# An antibody Fv at the surface of RusA

The binder covers a patch of the Holliday junction resolvase RusA made up of helical surface, a loop rich in charged residues and a neighbouring strand. It is an antibody Fv, and the complementarity-determining regions (CDRs) of both chains face this patch.

Target sequence: MNQTIEFFITMRVPTVTHQEKKVSVVNGKPHFYEPPELADARNKFETYFAPHRPEKPFTGTVRLMTKWLFPVTGKHRSGEYKATKPDTDNMIKLLKDVMTKLEFWGDDAQVASEITEKFWSDRQGIYVKIEKV

Starting design: VH: QVQLVQSGAEVKKPGASVKVSCKAFGYTSTRYEIHWVRQAPGQGLEWVGWIYFKLGLTRYAQKFQGRVTMTRDTSISTAYMELSRLRSDDTAVYYCARYPRYPLPGRTSWGQGTMVTVSS VL: DIQMTQSPSSVSASVGDRVTIACQASQYIDNQLNWYQQRPGKAPQLLIYKASSLQSGVPSRFSGSGSGTDFTLTINSLQPEDFATYYCQQMENGPYTFGGGTKLEIK

Predicted starting complex, target first:
């Protein structure tokens, strides 16, 4: 029997421009830290997604489908693909890290199929569907 | 069955802080949220925030952001809510409630409530 | 934040009556809505979850319906123990806001 979950997160989608930790020197030692804007985005995903975690993590091979919905501006229509910044690769990488931490699955390597779409919309947020393949 | 037992009533002066505890008995997992809900005398229920017990993740209602801190100690199965810079309109009964995660919301349990009175 | 509007704020009814309480969300919440009963001096108790699912141990005279933004709690054949205050709560996204409550009083 295939396990599937599907939900929508109403939120302002964070803009994530990079994933790399920064380095500073404290008492002559390198100190790696997460940029404040990345840490804020991570915390937001963690707190918004935690209530949607499944009772048991997905096992085996999974498909992750996400639709990233941004509020319409200018001449754009709701439902139109968004072909402008922000880029989705940083957003989905961060989201997968968060979903692994929240135990949606045991290891994000299980995500063998990943579909990511970006839209202008009257309703902002993130649509998520996870299914066992 | 899960039982939540809260700390006793508190009387505080404006400007002080209060920390209410909520100890859980009879459960075997940390994969649940504790929600904090308050009710001023004669008023309705107001959501304050939640903490995911396993990871300590929190989210607060905007009204309380900056004044409330929720923590937990997994070794004694206890969640805490601390509210600072108290004012008279913080006078309320504060409840903790355990919400099991999807798909088992029907196992929600409530603590007995903690009366917090803020008066000069 | 999602605002929840409950109506009426109070209702007077007799034992045996059918009572309907409404709850409206300020935005789409699918079926993520709980109903609670609170008796005077007591903590709230869950009646209905996911809009229409009856909590274990709750009498079948309670029922819930609706999806999207408009929801209803119905009590058929009101009993003396049903005189209490009823609250809805959305569980779609935090903050998990409550309706203002509906006080059900004996006529």
């Amino acid at each position: 029997m295939n396990q599937t979950i599907e939900f929508f997160i109403t939120m302002r989608v964070p803009t994530v421009t990079h994933q790399e930790k920064k380095v500073s020197v404290v008492n002559g030692k390198p100190h790696f830290y997460e940029p404040p804007e990345l840490a804020d985005a991570r915390n937001k995903f963690e707190t918004y997604f935690a209530p949607h975690r499944p009772e048991k993590p997905f096992t085996g091979t999974v498909r992750l489908m996400t639709k990233w919905l941004f509020p319409v501006t200018g001449k754009h229509r709701s439902g139109e693909y968004k072909a402008t910044k922000p880029d989705t690769d940083n957003m989905i990488k961060l989201l997968k890290d968060v979903m692994t931490k929240l135990e949606f699955w045991g290891d994000d390597a299980q995500v063998a199929s990943e579909i990511t779409e970006k839209f202008w919309s009257d309703r902002q947020g993130i649509y998520v569907k996870i299914e066992k393949v | 069955q899960v039982q939540l037992v809260q700390s006793g009533a508190e009387v505080k002066k404006p400007g002080a802080s209060v920390k209410v505890s909520c100890k859980a008995f009879g459960y075997t997992s940390t994969r649940y949220e504790i929600h904090w809900v308050r009710q001023a005398p004669g008023q309705g229920l107001e959501w304050v925030g939640w903490i995911y017990f396993k990871l300590g993740l929190t989210r607060y209602a905007q009204k309380f952001q900056g004044r409330v801190t929720m923590t937990r100690d997994t070794s004694i199965s206890t969640a805490y809510m601390e509210l600072s810079r108290l004012r008279s309109d913080d006078t309320a009964v504060y409840y903790c409630a355990r919400y099991p995660r999807y798909p088992l919301p029907g196992r929600t349990s409530w603590g007995q409530g903690t009366m917090v009175t803020v008066s000069s | 934040d999602i605002q929840m509007t409950q109506s009426p704020s109070s209702v007077s009814a007799s034992v045996g009556d059918r009572v309907t309480i409404a709850c409206q969300a300020s935005q789409y919440i699918d079926n993520q809505l709980n109903w609670y009963q609170q008796r005077p001096g007591k903590a709230p108790q869950l009646l209905i979850y996911k809009a229409s699912s009856l909590q274990s141990g709750v009498p079948s005279r309670f029922s819930g319906s609706g999806s999207g933004t408009d929801f209803t709690l119905t009590i058929n054949s009101l009993q003396p123990e049903d005189f209490a205050t009823y609250y809805c709560q959305q569980m779609e996204n935090g903050p998990y806001t409550f309706g203002g409550g509906t006080k059900l009083e004996i006529k």

Nothing here is measured in a laboratory: the structures are predicted, and each effect is judged by how the model rates the interface. Numbering is sequential along each chain rather than by an antibody scheme. Binder residues are marked heavy-chain or light-chain, and the others belong to RusA.

## The outer contacts and the charged loop

The first design combines heavy-chain L55E in CDR-H2 with light-chain Y28W in CDR-L1, and is far less likely to bind, by the model. At the start, the leucine rests against target K101 and the tyrosine against R123. The variant cannot be placed reliably, so its contacts offer no explanation, and the starting design stays.

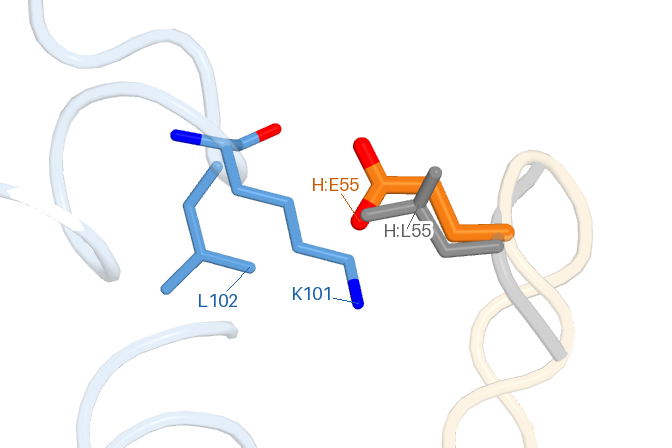
Heavy-chain L55E is laid onto the earlier pose near target K101 and L102, with the old side chain gray, the new one orange and target residues blue. Here and below, any dashes link polar atoms that lie close in one sampled model; the text follows the consensus of the predictions, so the two can differ.

Heavy-chain E33S in CDR-H1 and heavy-chain R101G in CDR-H3 leave predicted affinity about the same, and neither is kept. The glutamate's salt bridge to target R53 and the arginine's to E55 disappear. However, a positive charge close to R53 also goes, and the backbone of heavy-chain P100 gains a hydrogen bond to R53, so losses and gains may cancel.

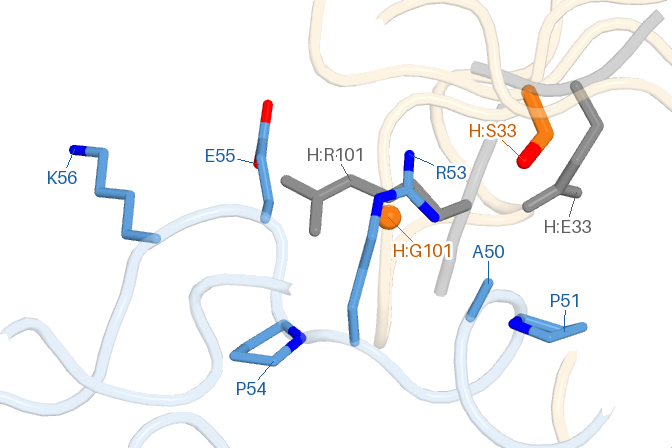
Heavy-chain R101G and E33S are shown with target P51, R53 and E55.

Pairing heavy-chain R101G with light-chain G94P in CDR-L3 improves the modelled interface, and both changes are carried forward. The proline meets target Y48, where glycine made no lasting contact. Removing the arginine again relieves the like-charge pairing with R53, and heavy-chain Y102 now forms a backbone-to-backbone hydrogen bond with that residue. Either change could contribute.

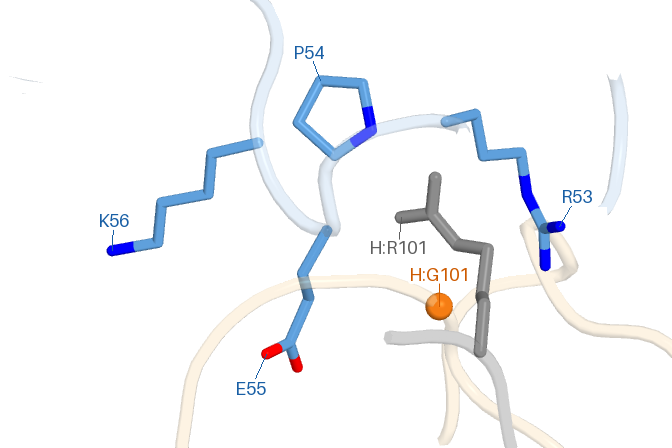
Heavy-chain R101G is shown beside the target loop from R53 to K56.

With heavy-chain Y102F in CDR-H3 and light-chain Y96R in CDR-L3, predicted affinity decreases sharply, and both are dropped. The phenylalanine preserves the contact with target I5 and the backbone bonds to R53 and E55, and adds contacts with P51 and H52. Suspicion therefore falls on the arginine, which replaces a ring lying against P51 with a charge that only grazes T47 and P51.

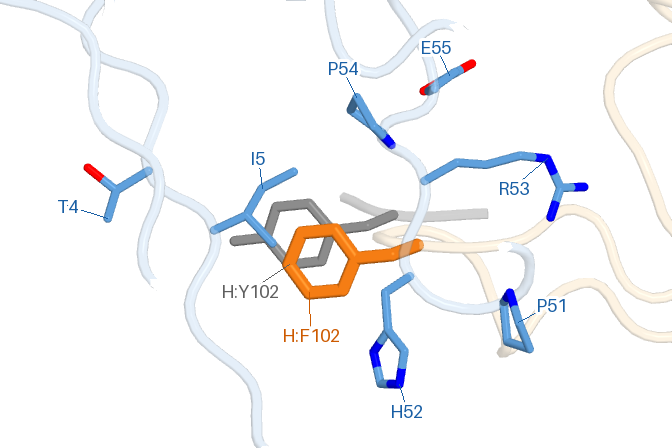
Heavy-chain Y102F is shown with target I5 and the stretch from P51 to E55.

## The helical face and the neighbouring strand

Heavy-chain E33L with light-chain D30F in CDR-L1 gives a better predicted binder, which becomes the best design so far. The leucine gives up the salt bridge to target R53 but still lies against P51 and R53. Where the aspartate had no stable partner, the phenylalanine reaches E6, F7, F8 and Y127. Burying this ring plausibly outweighs the light-chain contacts lost at R123 and Y48, although the two changes are not separated here.

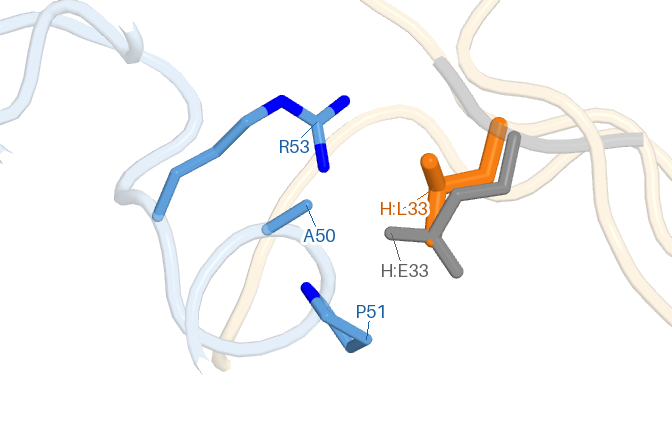
Heavy-chain E33L is shown with target A50, P51 and R53.

Together, heavy-chain Y52W in CDR-H2 and heavy-chain P105N in CDR-H3 are expected to hurt, and are set aside. Tryptophan touches target R53 and L102 just as tyrosine does, while the asparagine loses only the proline's marginal contact with E55. These contacts do not explain the decline.

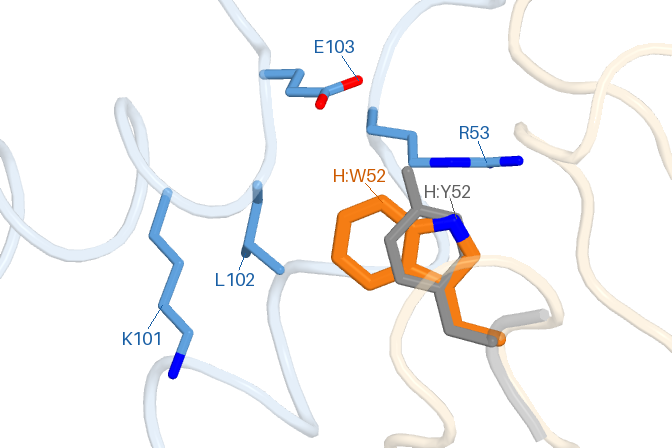
Heavy-chain Y52W is shown among target R53, K101, L102 and E103.

Heavy-chain L57I in CDR-H2 and light-chain Q32N in CDR-L1 make no appreciable difference to predicted affinity, and are not adopted. Both changes are conservative: isoleucine takes over the leucine's contact with target E46, and the shorter amide remains at the fringe of the interface near E6.

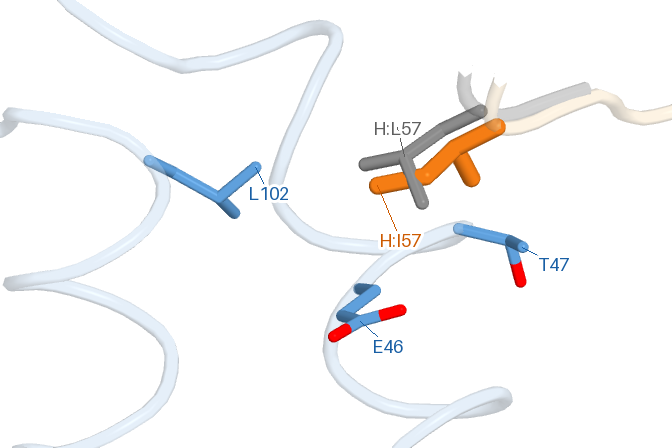
Heavy-chain L57I is shown near target E46, T47 and L102.

The design with heavy-chain L33Y and the reversion light-chain F30D is a far poorer predicted binder and is discarded. The model finds no dependable arrangement for the complex. The reversion removes the ring that covers the target strand, and tyrosine may be too bulky for the leucine's place against P51 and R53, but their shares of the loss are unknown.

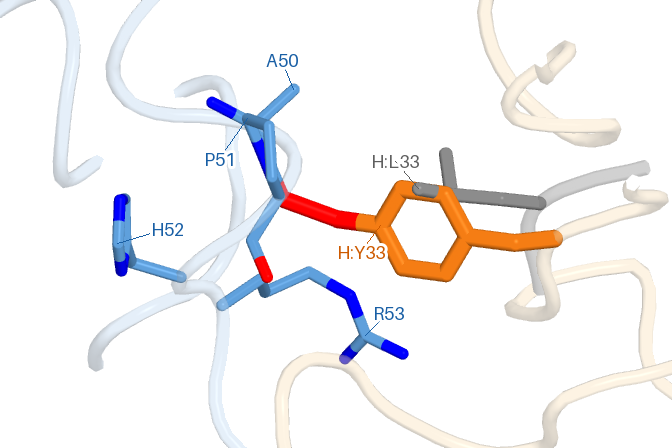
Heavy-chain L33Y is shown with target residues A50 to R53.

Predicted affinity holds about level with the reversion heavy-chain L33E plus heavy-chain T108V in CDR-H3, so the best design so far stands. Glutamate touches target P51 and restores the salt bridge to R53, while neither threonine nor valine engages the target steadily. Leucine and glutamate thus appear roughly interchangeable, which suggests, without isolating it, that light-chain D30F supplies much of the earlier gain.

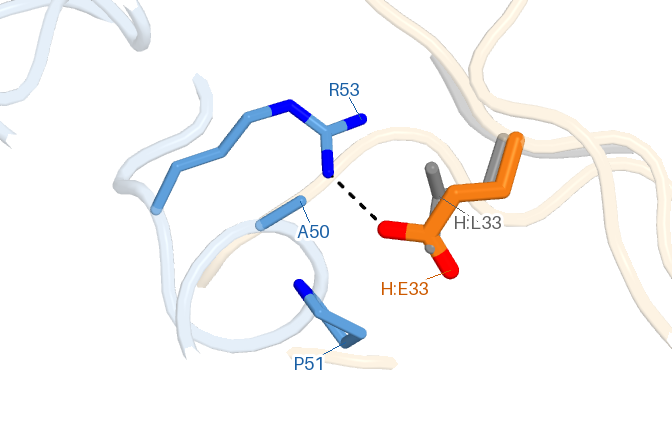
Heavy-chain L33E is shown beside target A50, P51 and R53.

The modelled interface deteriorates with heavy-chain L57W and light-chain F30L, and neither is retained. The tryptophan keeps the contact with target E46 and extends to K101 and L102. The light-chain leucine still reaches E6 and F7 but falls short of F8 and Y127. Coverage of the strand may matter more than added contact on the helices, though the tryptophan could carry its own cost.

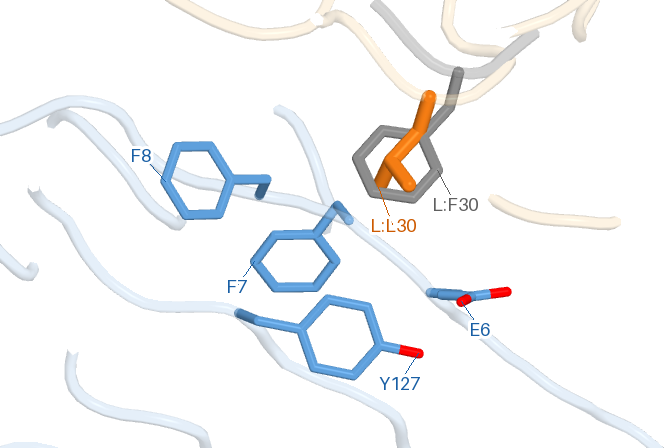
Light-chain F30L is shown with target E6, F7, F8 and Y127.

Heavy-chain L33A, made alone, greatly decreases predicted affinity, so leucine stays. Alanine loses target P51 and scarcely reaches R53, and the backbone of nearby heavy-chain R31 loses its hydrogen bond to R53. The position seems to need enough length to meet both target residues, as leucine and glutamate do. The earlier serine is also short, but it came in a different background, alongside heavy-chain R101G, which may have masked a cost.

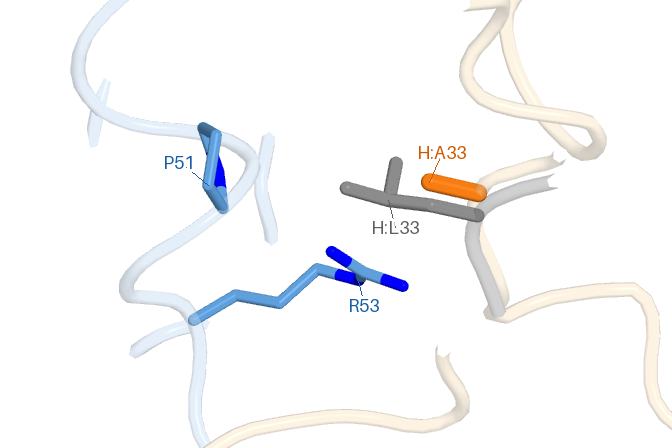
Heavy-chain L33A is shown with target P51 and R53.

Heavy-chain L55Y with heavy-chain Y99F in CDR-H3 is less likely to bind, by the model, and the pair is dropped. The new tyrosine keeps the leucine's contact with target K101 and adds a hydrogen bond to its backbone. The phenylalanine loses a faint contact with R53, and heavy-chain Y102 loses its backbone bond to R53. A disturbed CDR-H3 could outweigh the added bond.

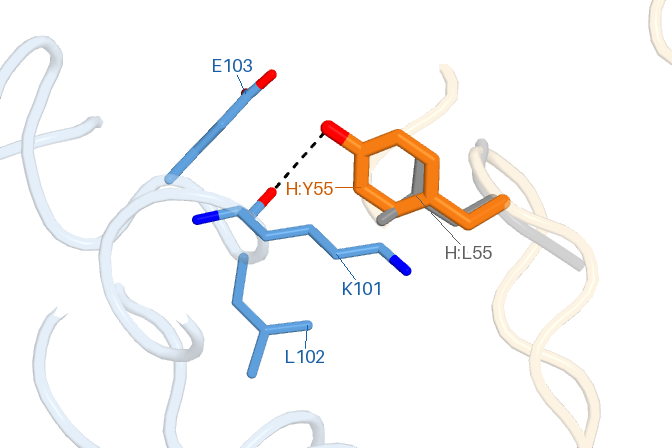
Heavy-chain L55Y is shown near target K101, L102 and E103.

## Polar contacts along the strand and the loop

On its own, light-chain E92Q in CDR-L3 increases predicted affinity and joins the best design so far. Glutamine keeps the hydrogen bond to the backbone of target F8 and adds one to T10, while its own backbone no longer bonds to H52. A neutral amide can both donate and accept hydrogen bonds, which may suit this strand better than a carboxylate. The surroundings also adjust, with light-chain F30 exchanging E6 and Y127 for R123.

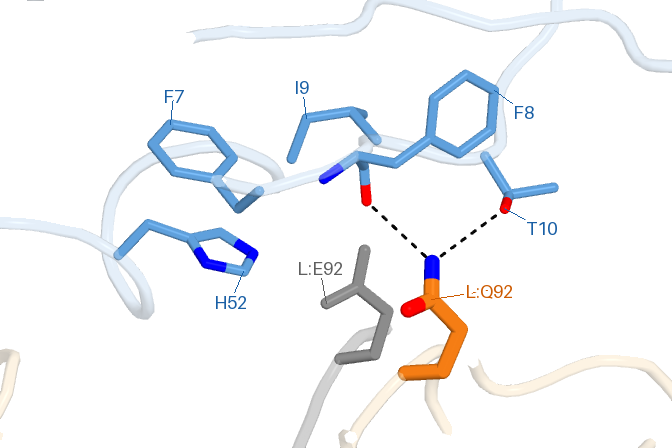
Light-chain E92Q is shown with target F8, T10 and H52.

Heavy-chain R31H in CDR-H1 and heavy-chain Y99W yield a poorer predicted binder and are not kept. The arginine forms a salt bridge with target E103 and hydrogen bonds to the backbones of P54, E55 and E103. Histidine stays in contact but, of these bonds, retains only the one to P54, probably because it is shorter and mostly uncharged. The tryptophan also loses the tyrosine's backbone bond to R53, so both changes may contribute.

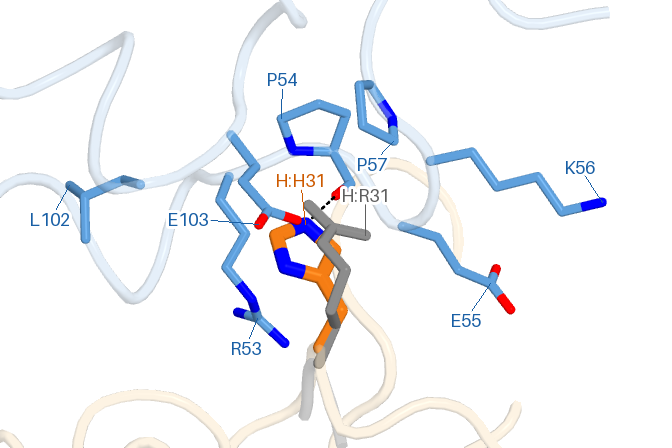
Heavy-chain R31H is shown with target R53, P54, E55 and E103.

Heavy-chain Y102G and light-chain N93D in CDR-L3 are together expected to help, and both are carried forward. Glycine keeps the backbone pairing with target R53, though not with E55, and heavy-chain P103 takes over the contact with I5, so the tyrosine ring appears dispensable. The aspartate lies against T10 as asparagine did and adds a hydrogen bond to it, while light-chain Q92 loses its own. These exchanges do not reveal which change drives the gain.

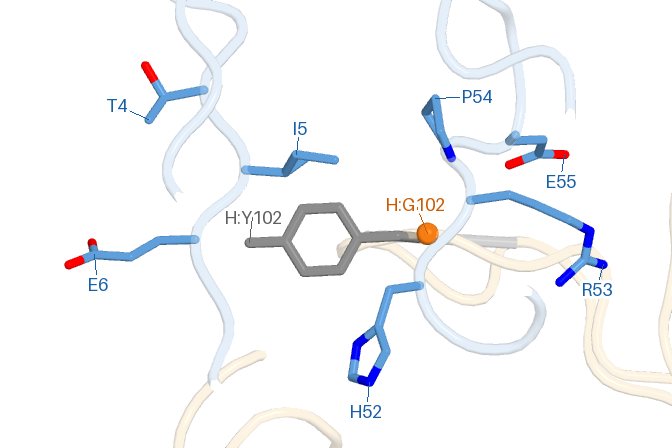
Heavy-chain Y102G is shown with target I5, R53 and E55.

When heavy-chain R31H is combined with light-chain Q92W, the modelled interface deteriorates severely, and the design is rejected. No trustworthy placement emerges from which to read new contacts. The changes replace both the arginine that bonds to the charged loop and the glutamine that bonds to target F8, so they may loosen both chains at once.

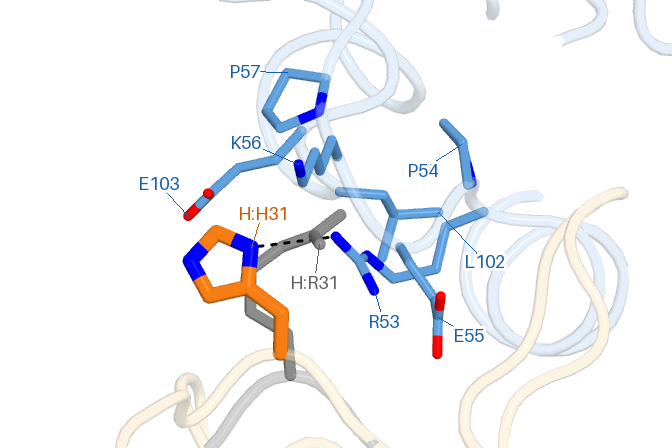
Heavy-chain R31H is shown beside target E103 and the loop from R53 to P57.

Heavy-chain R31F with light-chain Y28H decreases predicted affinity, leaving the best design so far unchanged. The histidine preserves the tyrosine's backbone bond to target R123. Phenylalanine keeps the backbone bond to R53 and rests against R53 and E103, but it cannot supply the arginine's salt bridge or side-chain hydrogen bonds. That loss is the likelier cause.

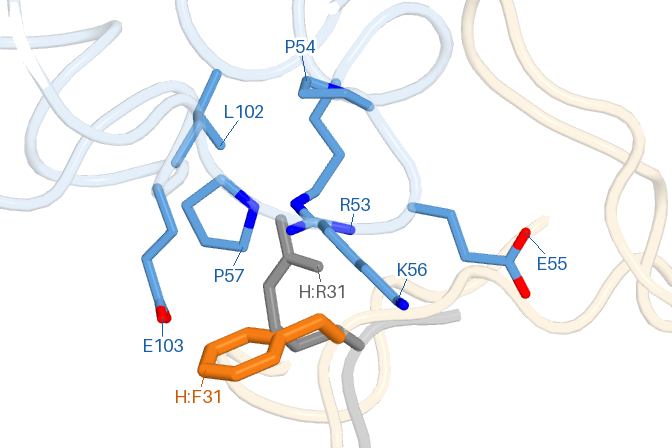
Heavy-chain R31F is shown with target R53, P54, E55 and E103.

## The whole interface

The best design overall carries heavy-chain E33L, R101G and Y102G with light-chain D30F, E92Q, N93D and G94P. It is a far better predicted binder than the start, and its interface is modelled with confidence.

Final design: VH: QVQLVQSGAEVKKPGASVKVSCKAFGYTSTRYLIHWVRQAPGQGLEWVGWIYFKLGLTRYAQKFQGRVTMTRDTSISTAYMELSRLRSDDTAVYYCARYPGGPLPGRTSWGQGTMVTVSS VL: DIQMTQSPSSVSASVGDRVTIACQASQYIFNQLNWYQQRPGKAPQLLIYKASSLQSGVPSRFSGSGSGTDFTLTINSLQPEDFATYYCQQMQDPPYTFGGGTKLEIK

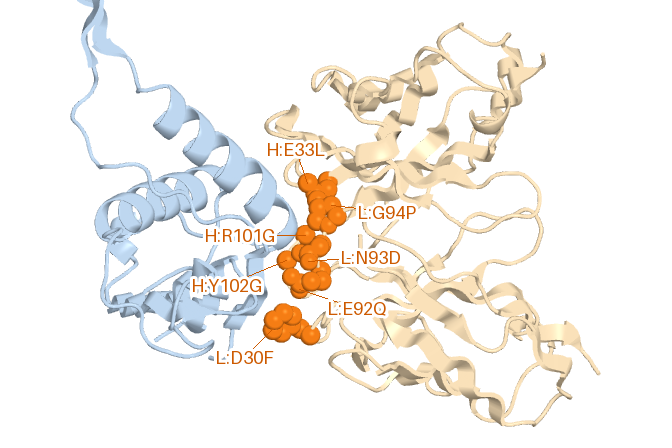
The final complex is shown with RusA pale blue, the binder pale orange and the side chains that differ from the start as orange spheres.

## What this surface asks of a binder

At the charged loop, the predictions favor surrounding target R53 and bonding to the nearby backbone. Arginine suits heavy-chain position 31, where it reaches P54, E55 and E103, and every design with a ring there fares worse, though always with a second change. Heavy-chain position 33 calls for a medium-length side chain, leucine or glutamate, that meets P51 and R53. CDR-H3 can hold R53 through its backbone, with glycines at heavy-chain positions 101 and 102.

Along the strand, the predictions favor an aromatic ring at light-chain position 30 against F8, and glutamine over glutamate at light-chain position 92. Light-chain D93, which bonds to T10, and light-chain P94 belong to favorable pairs but are not tested alone. CDR-H2 covers the helical face with its original residues, including heavy-chain W50, Y52, L55 and L57.

The clearest thing to avoid is alanine at heavy-chain position 33. With less certainty, because the changes come in pairs, the predictions also disfavor larger aromatics at heavy-chain positions 33, 52, 55 and 57, replacement of heavy-chain Y99, tryptophan at light-chain positions 28 and 92, and the new charges of heavy-chain L55E and light-chain Y96R at sites of close packing.